# Reshaping a nanobody against a Tsi6 family immunity protein

A phenylalanine closed the target's chain, presenting an aromatic ring just beyond a helix. The target was a Tsi6 family immunity protein from an unclassified Microbulbifer, and the binder was a 124-residue nanobody. All structures and outcomes here were computed, not measured.

Target sequence: MNYSDVEDCADRALEAVVGLESKHGKSPVLESIKNQMIFVRDNARVGKNPVDELPDGKSFTFGILSSREFASPEELLVKEKLNRVARLLF

Starting nanobody: QVQLVESGGGLVQPGGSLRLSCAASGFTKRGNILGWFRQDPGKEREFVAALVWIEGETAYADSVKGRFTISRDNAKNTLYLQMNNPKPEDTAVYYCARNRRGVFGEGEERWAYWGQGTQVTVSS

Predicted structure:
């Protein structure tokens, strides 16, 4: 895992989600995805694998949430940024 | 070891219903995202639906949204796919699978521990 790439990619995804929130208002889905991107970024920043830092049995939901909730062209661009984070975590 | 066994496939009339089951074992501490894929002969497996086991979040392919429902029974370690109002284009072999790392992606390469598959045929 390239932790610098994970950190940068998560930070870009976070910025994009904040942009959606600014335009469309807060939601539990956007808040959850933001918190997950912060978690990914901050763990990668200190050289920790974010997947290993989750509590036992827990999974990231940002992929499921964006797949379900993001449909507009602007939202699909953000979903692609989140998909890139997911690929780097894989 | 993770094992997944599908059942419940068969012939169904358009507009009817069918429920697929996937008996799952060997759940891991790294997170468990289970899902359904389907495959026509000569094609790649297509994502149908997914469920994050502990968190309960679900997602669906656009082609099945509103018609299919993914669910689970924690006591039986069983994943379900309820297929309502099936169409001829839903005819396929249906597979249960577990996400490799607990990080969701729709591509079949992100998934492992595939079951044997169960045939669903929607009469035309």
């Amino acid at each position: 895992m390239n932790y610098s790439d994970v950190e940068d990619c998560a930070d870009r995804a976070l910025e994009a989600v904040v942009g959606l929130e600014s335009k469309h208002g807060k939601s539990p889905v956007l808040e959850s995805i933001k918190n997950q991107m912060i978690f990914v970024r901050d763990n990668a920043r200190v050289g920790k694998n974010p997947v290993d830092e989750l509590p036992d049995g827990k999974s990231f939901t940002f992929g499921i949430l964006s797949s379900r909730e993001f449909a507009s062209p602007e939202e699909l661009l953000v979903k692609e940024k989140l998909n890139r984070v997911a690929r780097l975590l894989f | 070891q993770v094992q997944l066994v599908e059942s419940g496939g068969g012939l169904v009339q358009p507009g009817g219903s069918l429920r697929l089951s996937c008996a799952a074992s060997g759940f891991t501490k790294r997170g468990n995202i289970l899902g359904w894929f389907r495959q026509d002969p000569g094609k790649e497996r297509e994502f149908v639906a997914a469920l994050v086991w502990i968190e309960g979040e679900t997602a669906y392919a656009d082609s099945v949204k509103g018609r299919f429902t993914i669910s689970r029974d924690n006591a039986k370690n069983t994943l379900y796919l309820q297929m309502n109002n099936p169409k001829p284009e839903d005819t396929a072999v249906y597979y249960c699978a577990r996400n490799r790392r607990g990080v969701f992606g729709e591509g079949e390469e992100r998934w492992a521990y595939w079951g044997q598959g169960t045939q669903v045929t929607v009469s035309s």

Numbering is sequential along each chain and follows no antibody scheme. In the starting model, the nanobody's CDR1 loop lay along the target's Asp52 to Ser59, and CDR2 followed the target from Gly57 to Arg68. CDR3 reached both the target helix around Ile64 and the stretch from Ala86 to the terminal Phe90. Each round altered the running best, initially the starting nanobody.

## Round 1: Phe104 to Leu

Against the target, the Phe104 to Leu form was predicted to perform far worse than the running best. This CDR3 ring had rested on the target's Gly63 and Ile64, and the variant could not be placed reliably. Glycine leaves a helix's backbone exposed, so a flat ring may have covered that patch in a way branched leucine could not. Phe104 stayed.

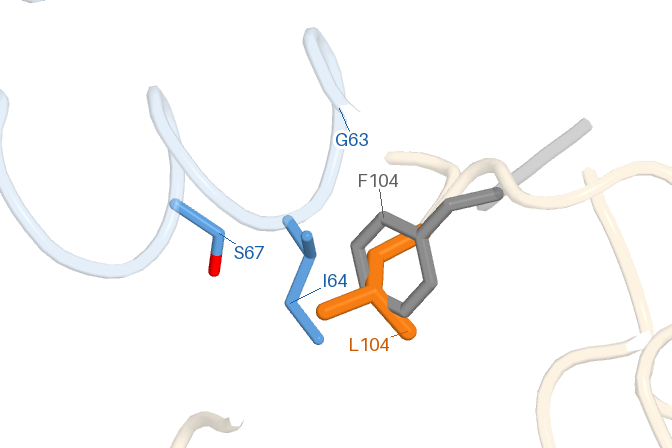
Phe104 to Leu beside the target's Gly63, Ile64 and Ser67, with the old side chain gray, the new one orange and target residues blue. Dashes in these pictures mark polar contacts in a single prediction; the discussion ignores those that don't recur across predictions.

## Round 2: Ile54 to Thr

Changing Ile54 to Thr in CDR2 reduced predicted target engagement. Isoleucine had lain against the target's Gly57 and Lys58, while threonine kept the lysine contact and hydrogen bonded to the Gly57 backbone. That bond perhaps failed to repay the lost packing and the cost of stripping water from a hydroxyl. Isoleucine was retained.

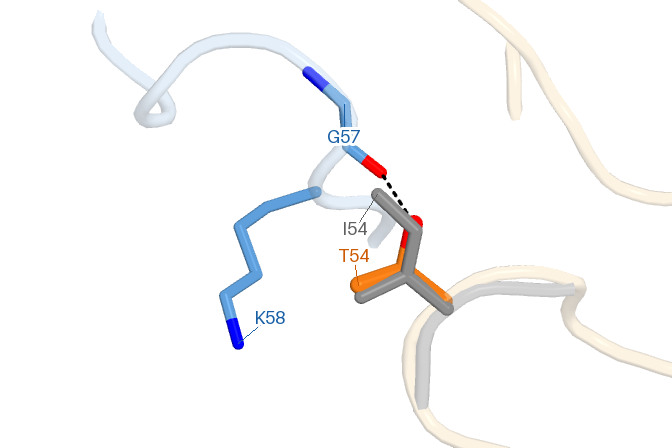
Ile54 to Thr beside the target's Gly57 and Lys58.

## Round 3: Arg110 to Tyr

With Arg110 to Tyr in place, the binder was predicted to outbind the running best. The CDR3 arginine had touched the target's Phe90 and hydrogen bonded to its Ala86 backbone, whereas tyrosine packed against both residues. The binder's Glu109 also reached Phe90, and its Gly102 gained a backbone hydrogen bond with the target's Phe60.

The ring may have suited this nonpolar patch, or removing a positive charge near the target's Arg87 may have helped the loop settle. Tyr110 was carried forward.

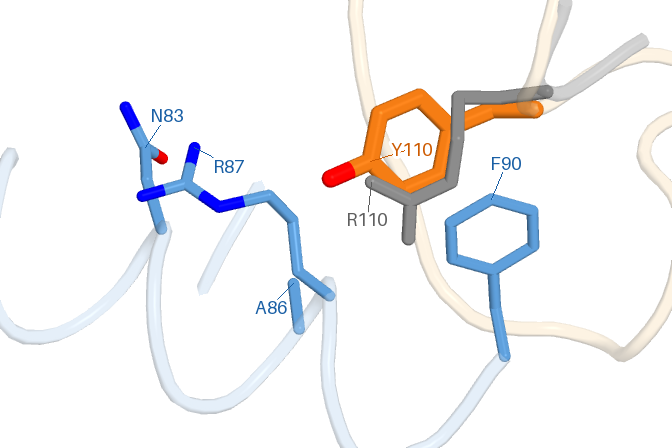
Arg110 to Tyr near the target's Asn83, Ala86, Arg87 and Phe90.

## Round 4: Gly102 to Pro

In modelled binding, Gly102 to Pro left the binder on par with the running best. Proline preserved the backbone bond from CDR3 to the target's Phe60 and added packing against its Val51, Leu54 and Ser59. Meanwhile, the binder's Asn32 lost its hydrogen bond to Ser59, and its Ile54 left the target's Gly57. Gains and losses plausibly cancelled, and the substitution was not adopted in this round.

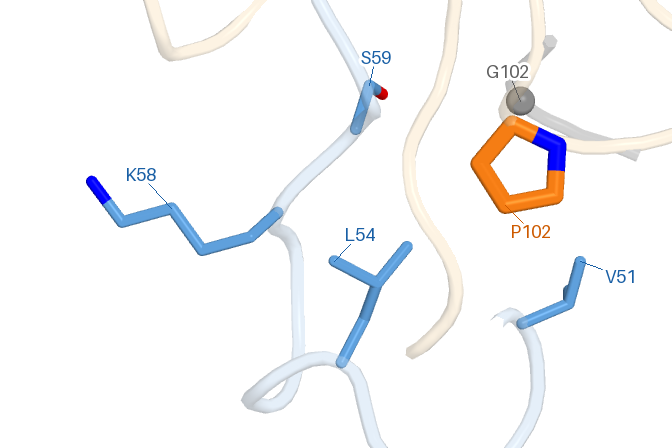
Gly102 to Pro among the target's Val51, Leu54, Lys58 and Ser59.

## Round 5: Glu106 to Asp

The Glu106 to Asp form performed worse than the running best in the prediction. The CDR3 glutamate had hydrogen bonded to the target's Ser67, but aspartate found no lasting partner, and the binder's Arg101 slipped off the target's Phe90. Aspartate carries the same charge on a chain one carbon shorter, so reach was the likely problem. Glu106 remained.

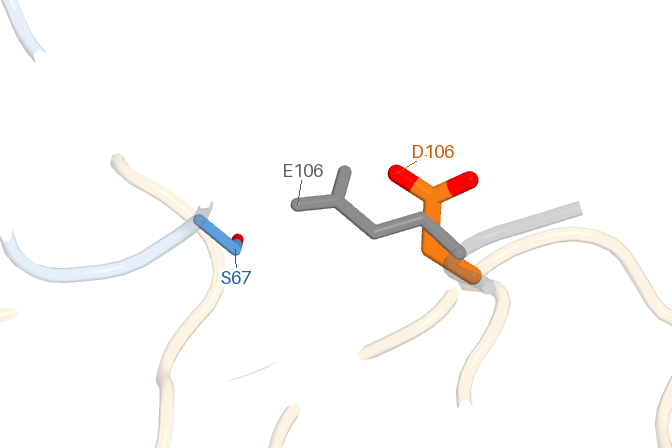
Glu106 to Asp near the target's Ser67.

## Round 6: Arg30 to Ser, Glu55 to Gln and Gly102 to Pro

Together, Arg30 to Ser, Glu55 to Gln and Gly102 to Pro improved computed target engagement. In CDR1, serine gave up arginine's salt bridge to the target's Asp52 and only grazed its Gly57. In CDR2, glutamine kept glutamate's contacts with the target's Lys58 and Thr61 and its hydrogen bond to the Ser59 backbone, though it no longer packed against Ser59. Proline again met the target's Val51, Leu54 and Ser59, and the binder's Asn32 again lost its bond.

Proline alone had been neutral, which suggested that at least one other substitution mattered, but the contacts did not explain the gain. All three were carried forward.

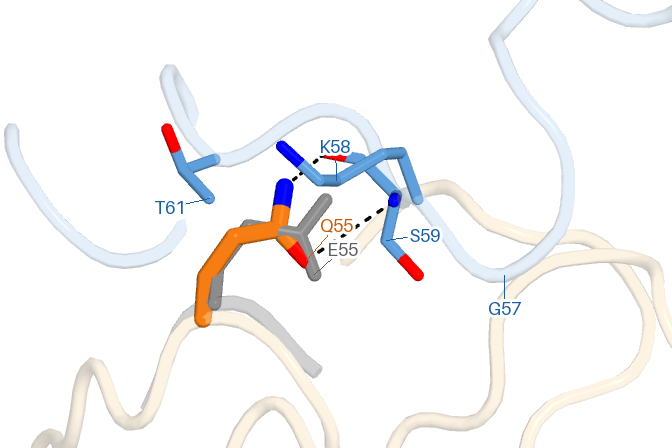
Glu55 to Gln beside the target's Gly57, Lys58, Ser59 and Thr61.

## Round 7: Ile54 to Asp

With Ile54 to Asp, the binder was expected to match the running best. Isoleucine had leaned on the target's Lys58, while aspartate touched both Gly57 and Lys58 and formed a salt bridge with the lysine. Charge pairing may have compensated for the lost nonpolar surface where threonine's hydrogen bond had not. Ile54 stayed.

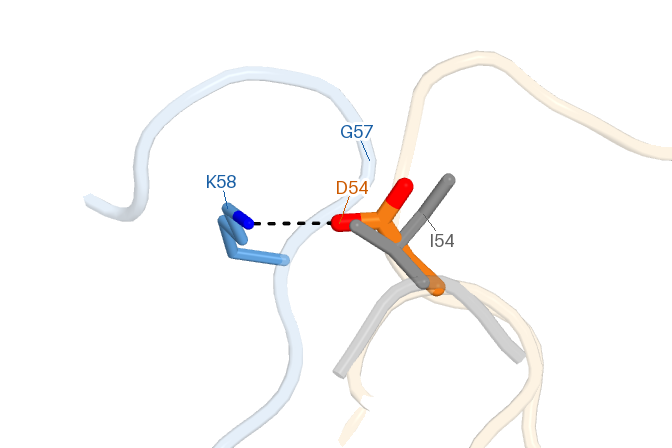
Ile54 to Asp beside the target's Gly57 and Lys58.

## Round 8: Ala50 to Ile

Ala50 to Ile made the binder inferior to the running best in predicted binding. The CDR2 alanine had only brushed the target's Ile64, and isoleucine made fuller contact. However, the binder's Ala59 lost its own hold on Ile64, and its Glu109 left the target's Phe90. The extra bulk probably disturbed the surrounding fit, and Ala50 was kept.

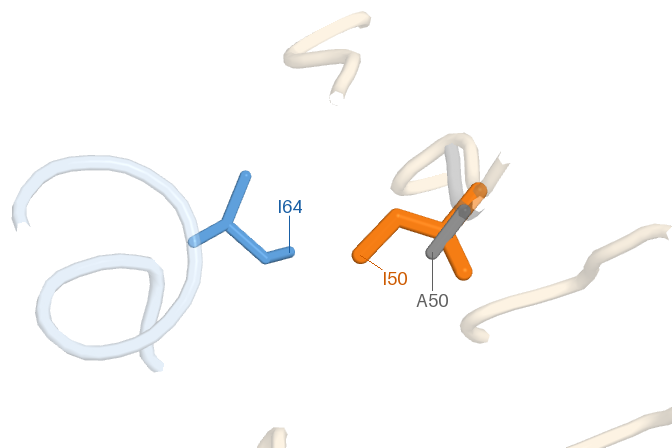
Ala50 to Ile next to the target's Ile64.

## Round 9: Gly31 to Arg, Ala59 to Pro and Pro102 to Tyr

The form combining Gly31 to Arg, Ala59 to Pro and Pro102 to Tyr was predicted to perform far worse than the running best. Beforehand, Gly31 in CDR1 had skimmed the target's Gly57 to Ser59, Ala59 had touched its Ile64, and Pro102 had nestled against its Val51, Leu54 and Ser59.

No trustworthy arrangement of the new complex emerged. Arginine or tyrosine could have crowded the target loop, or proline could have distorted the CDR2 backbone, but no single cause could be isolated. All three were discarded.

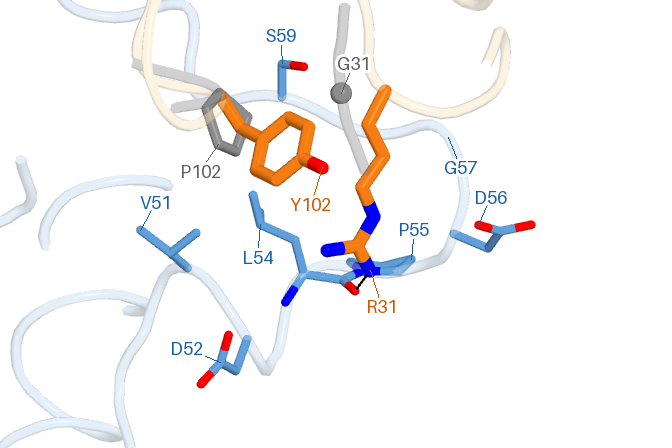
Pro102 to Tyr and Gly31 to Arg near target residues including Val51, Asp52, Leu54, Asp56 and Ser59.

## Round 10: Gly105 to Leu

Changing Gly105 to Leu improved predicted engagement over the running best. The CDR3 glycine had made no consistent contact, whereas leucine lay against the target's Asn83, Ala86, Arg87 and Phe90. The binder's Val103 also gained contact with the target's Phe60 and Phe90, although its Glu109 left Phe90.

Leucine probably filled unused space along the target's last helix, where even polar side chains offered carbon stems to pack against. Leu105 was carried forward.

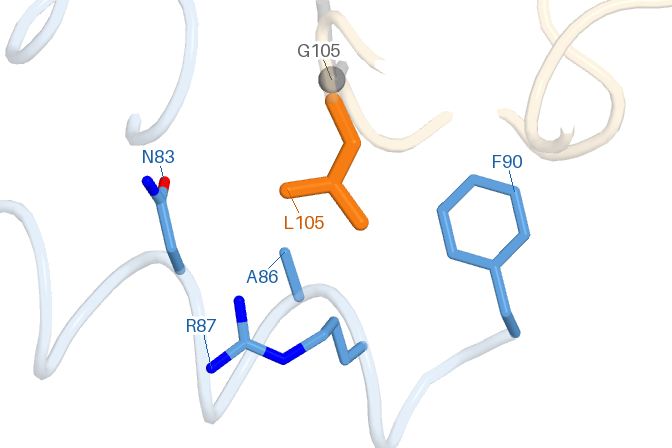
Gly105 to Leu beside the target's Asn83, Ala86, Arg87 and Phe90.

## Round 11: Tyr110 to Asn

With Tyr110 to Asn in place, the modelled binder matched the running best. Tyrosine had rested on the target's Phe90, while asparagine had no stable contact. Other contacts shifted both ways: for example, the binder's Arg101 gained a bond to the target's Ala86 backbone, while its Val103 lost Phe90.

The ring thus seemed dispensable with Leu105 present, and the gain in round 3 may have owed something to removing arginine. Tyr110 stayed.

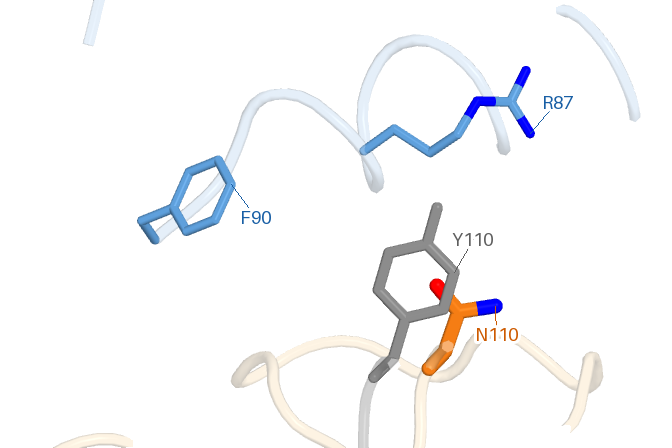
Tyr110 to Asn near the target's Arg87 and Phe90.

## Round 12: Arg101 to Leu

In computed binding, Arg101 to Leu put the binder level with the running best. The CDR3 arginine had hydrogen bonded to the target's Leu89 backbone and lain against its Phe90. Leucine kept only the ring contact, suggesting that the hydrogen bond offered little net benefit. Arg101 was retained.

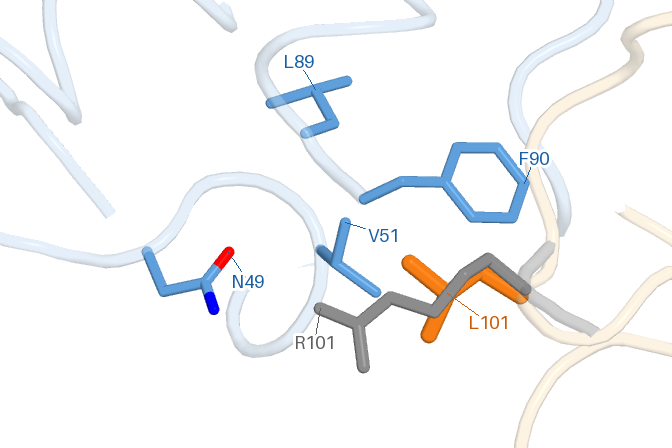
Arg101 to Leu near the target's Asn49, Val51, Leu89 and Phe90.

## Round 13: Arg101 to Ile

The Arg101 to Ile form was predicted to perform on a par with the running best. Isoleucine lost the same hydrogen bond but touched the target's Val51 and Leu89 as well as Phe90. Broader nonpolar contact brought no evident advantage, so covering Phe90 may have been enough here. Arginine again stayed.

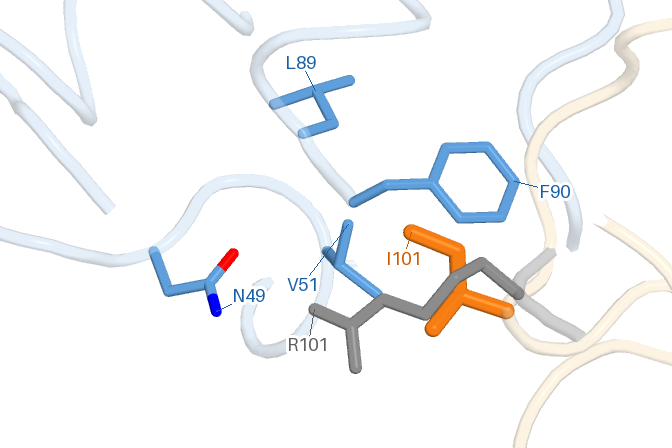
Arg101 to Ile near the target's Asn49, Val51, Leu89 and Phe90.

## Round 14: Glu57 to Tyr, Ala59 to Gln and Pro102 to Asn

The joint effect of Glu57 to Tyr, Ala59 to Gln and Pro102 to Asn was reduced engagement in the prediction. In CDR2, tyrosine kept glutamate's contacts with the target's Thr61 and Leu65 but forfeited the salt bridge to Arg68. Glutamine still touched the target's Ile64 and now reached Ser67, bonding to its backbone. Asparagine traded proline's packing against the target's Val51 and Leu54 for a hydrogen bond to Ser59.

Elsewhere, the binder's Val52 left the target's Thr61 and Ile64, while its Val103 reached the target's Phe62. The lost salt bridge and packing were plausible causes, but blame could not be divided among the substitutions. None was kept.

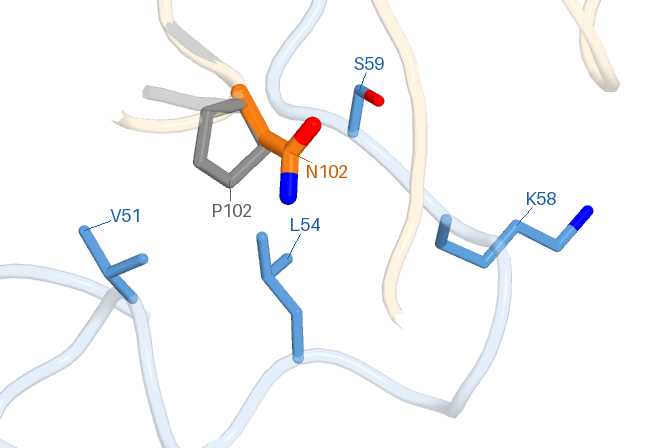
Pro102 to Asn among the target's Val51, Leu54, Lys58 and Ser59.

## Round 15: Arg100 to Lys

With Arg100 to Lys, the binder was expected to equal the running best. The CDR3 arginine had lightly touched the target's Phe90, and lysine met it more fully with the same charge. That difference apparently mattered little, and Arg100 remained.

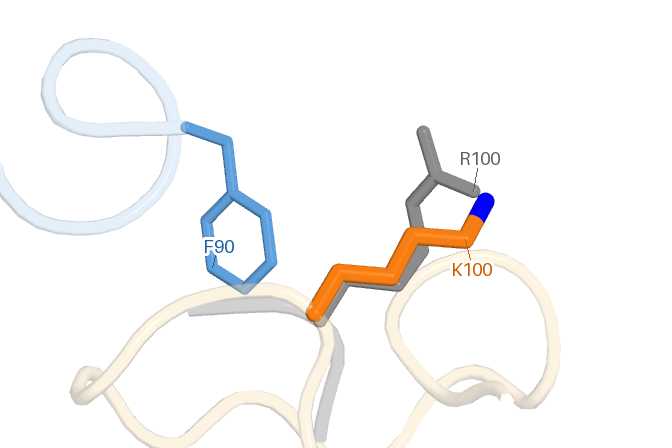
Arg100 to Lys next to the target's Phe90.

## Round 16: Pro102 to Ser

Pro102 to Ser left predicted binding comparable to the running best. Serine lost proline's contacts with the target's Val51 and Leu54 but kept Ser59 and the backbone bond to Phe60, while the binder's Val103 gained the target's Phe62. As with glycine earlier, a small residue seemed to serve as well as proline. Pro102 stayed.

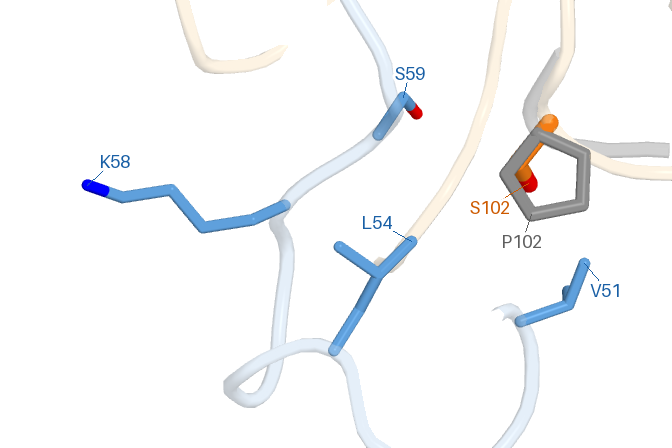
Pro102 to Ser among the target's Val51, Leu54, Lys58 and Ser59.

## The final design

The best design overall came from round 10 and was predicted to bind far better than the start. It carried Arg30 to Ser, Glu55 to Gln, Gly102 to Pro, Gly105 to Leu and Arg110 to Tyr, and its interface was modelled with confidence.

Final nanobody: QVQLVESGGGLVQPGGSLRLSCAASGFTKSGNILGWFRQDPGKEREFVAALVWIQGETAYADSVKGRFTISRDNAKNTLYLQMNNPKPEDTAVYYCARNRRPVFLEGEEYWAYWGQGTQVTVSS

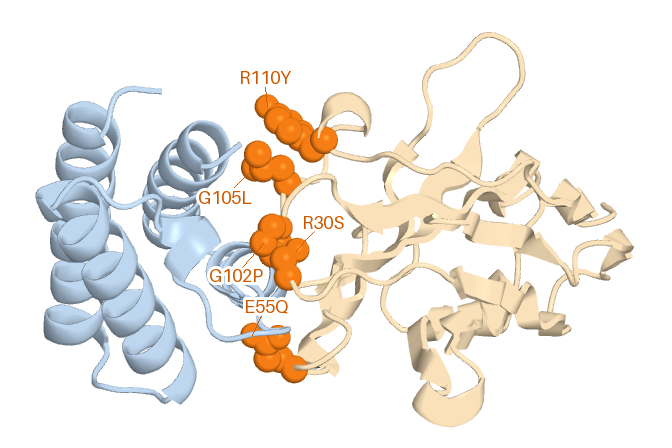
The whole final complex, with the target pale blue, the binder pale orange and side chains that differ from the start as orange spheres.

## What this target wanted from a binder

The predictions favored a nonpolar centre in CDR3: aromatic Phe104 over the target's Gly63 and Ile64, and aliphatic Leu105, alongside the untested Val103, against the target's Ala86 and Phe90. They also favored glutamate's reach at binder position 106. In CDR2, the best model retained Val52 against the target's Ile64 and Glu57 paired with its Arg68, though neither was tested alone.

Other binder positions were more forgiving. Position 102 accepted glycine, proline or serine, each bonding through its backbone to the target's Phe60. Position 54 took isoleucine or aspartate, 100 took arginine or lysine, and 101 took arginine, leucine or isoleucine. At 110, tyrosine was favored over arginine, and asparagine served equally once Leu105 was present.

The predictions argued against leucine at 104, aspartate at 106, threonine at 54 and the bulk of isoleucine at 50. Above all, they favored keeping the ring at 104 while covering the target's last helix and terminal phenylalanine with nonpolar side chains.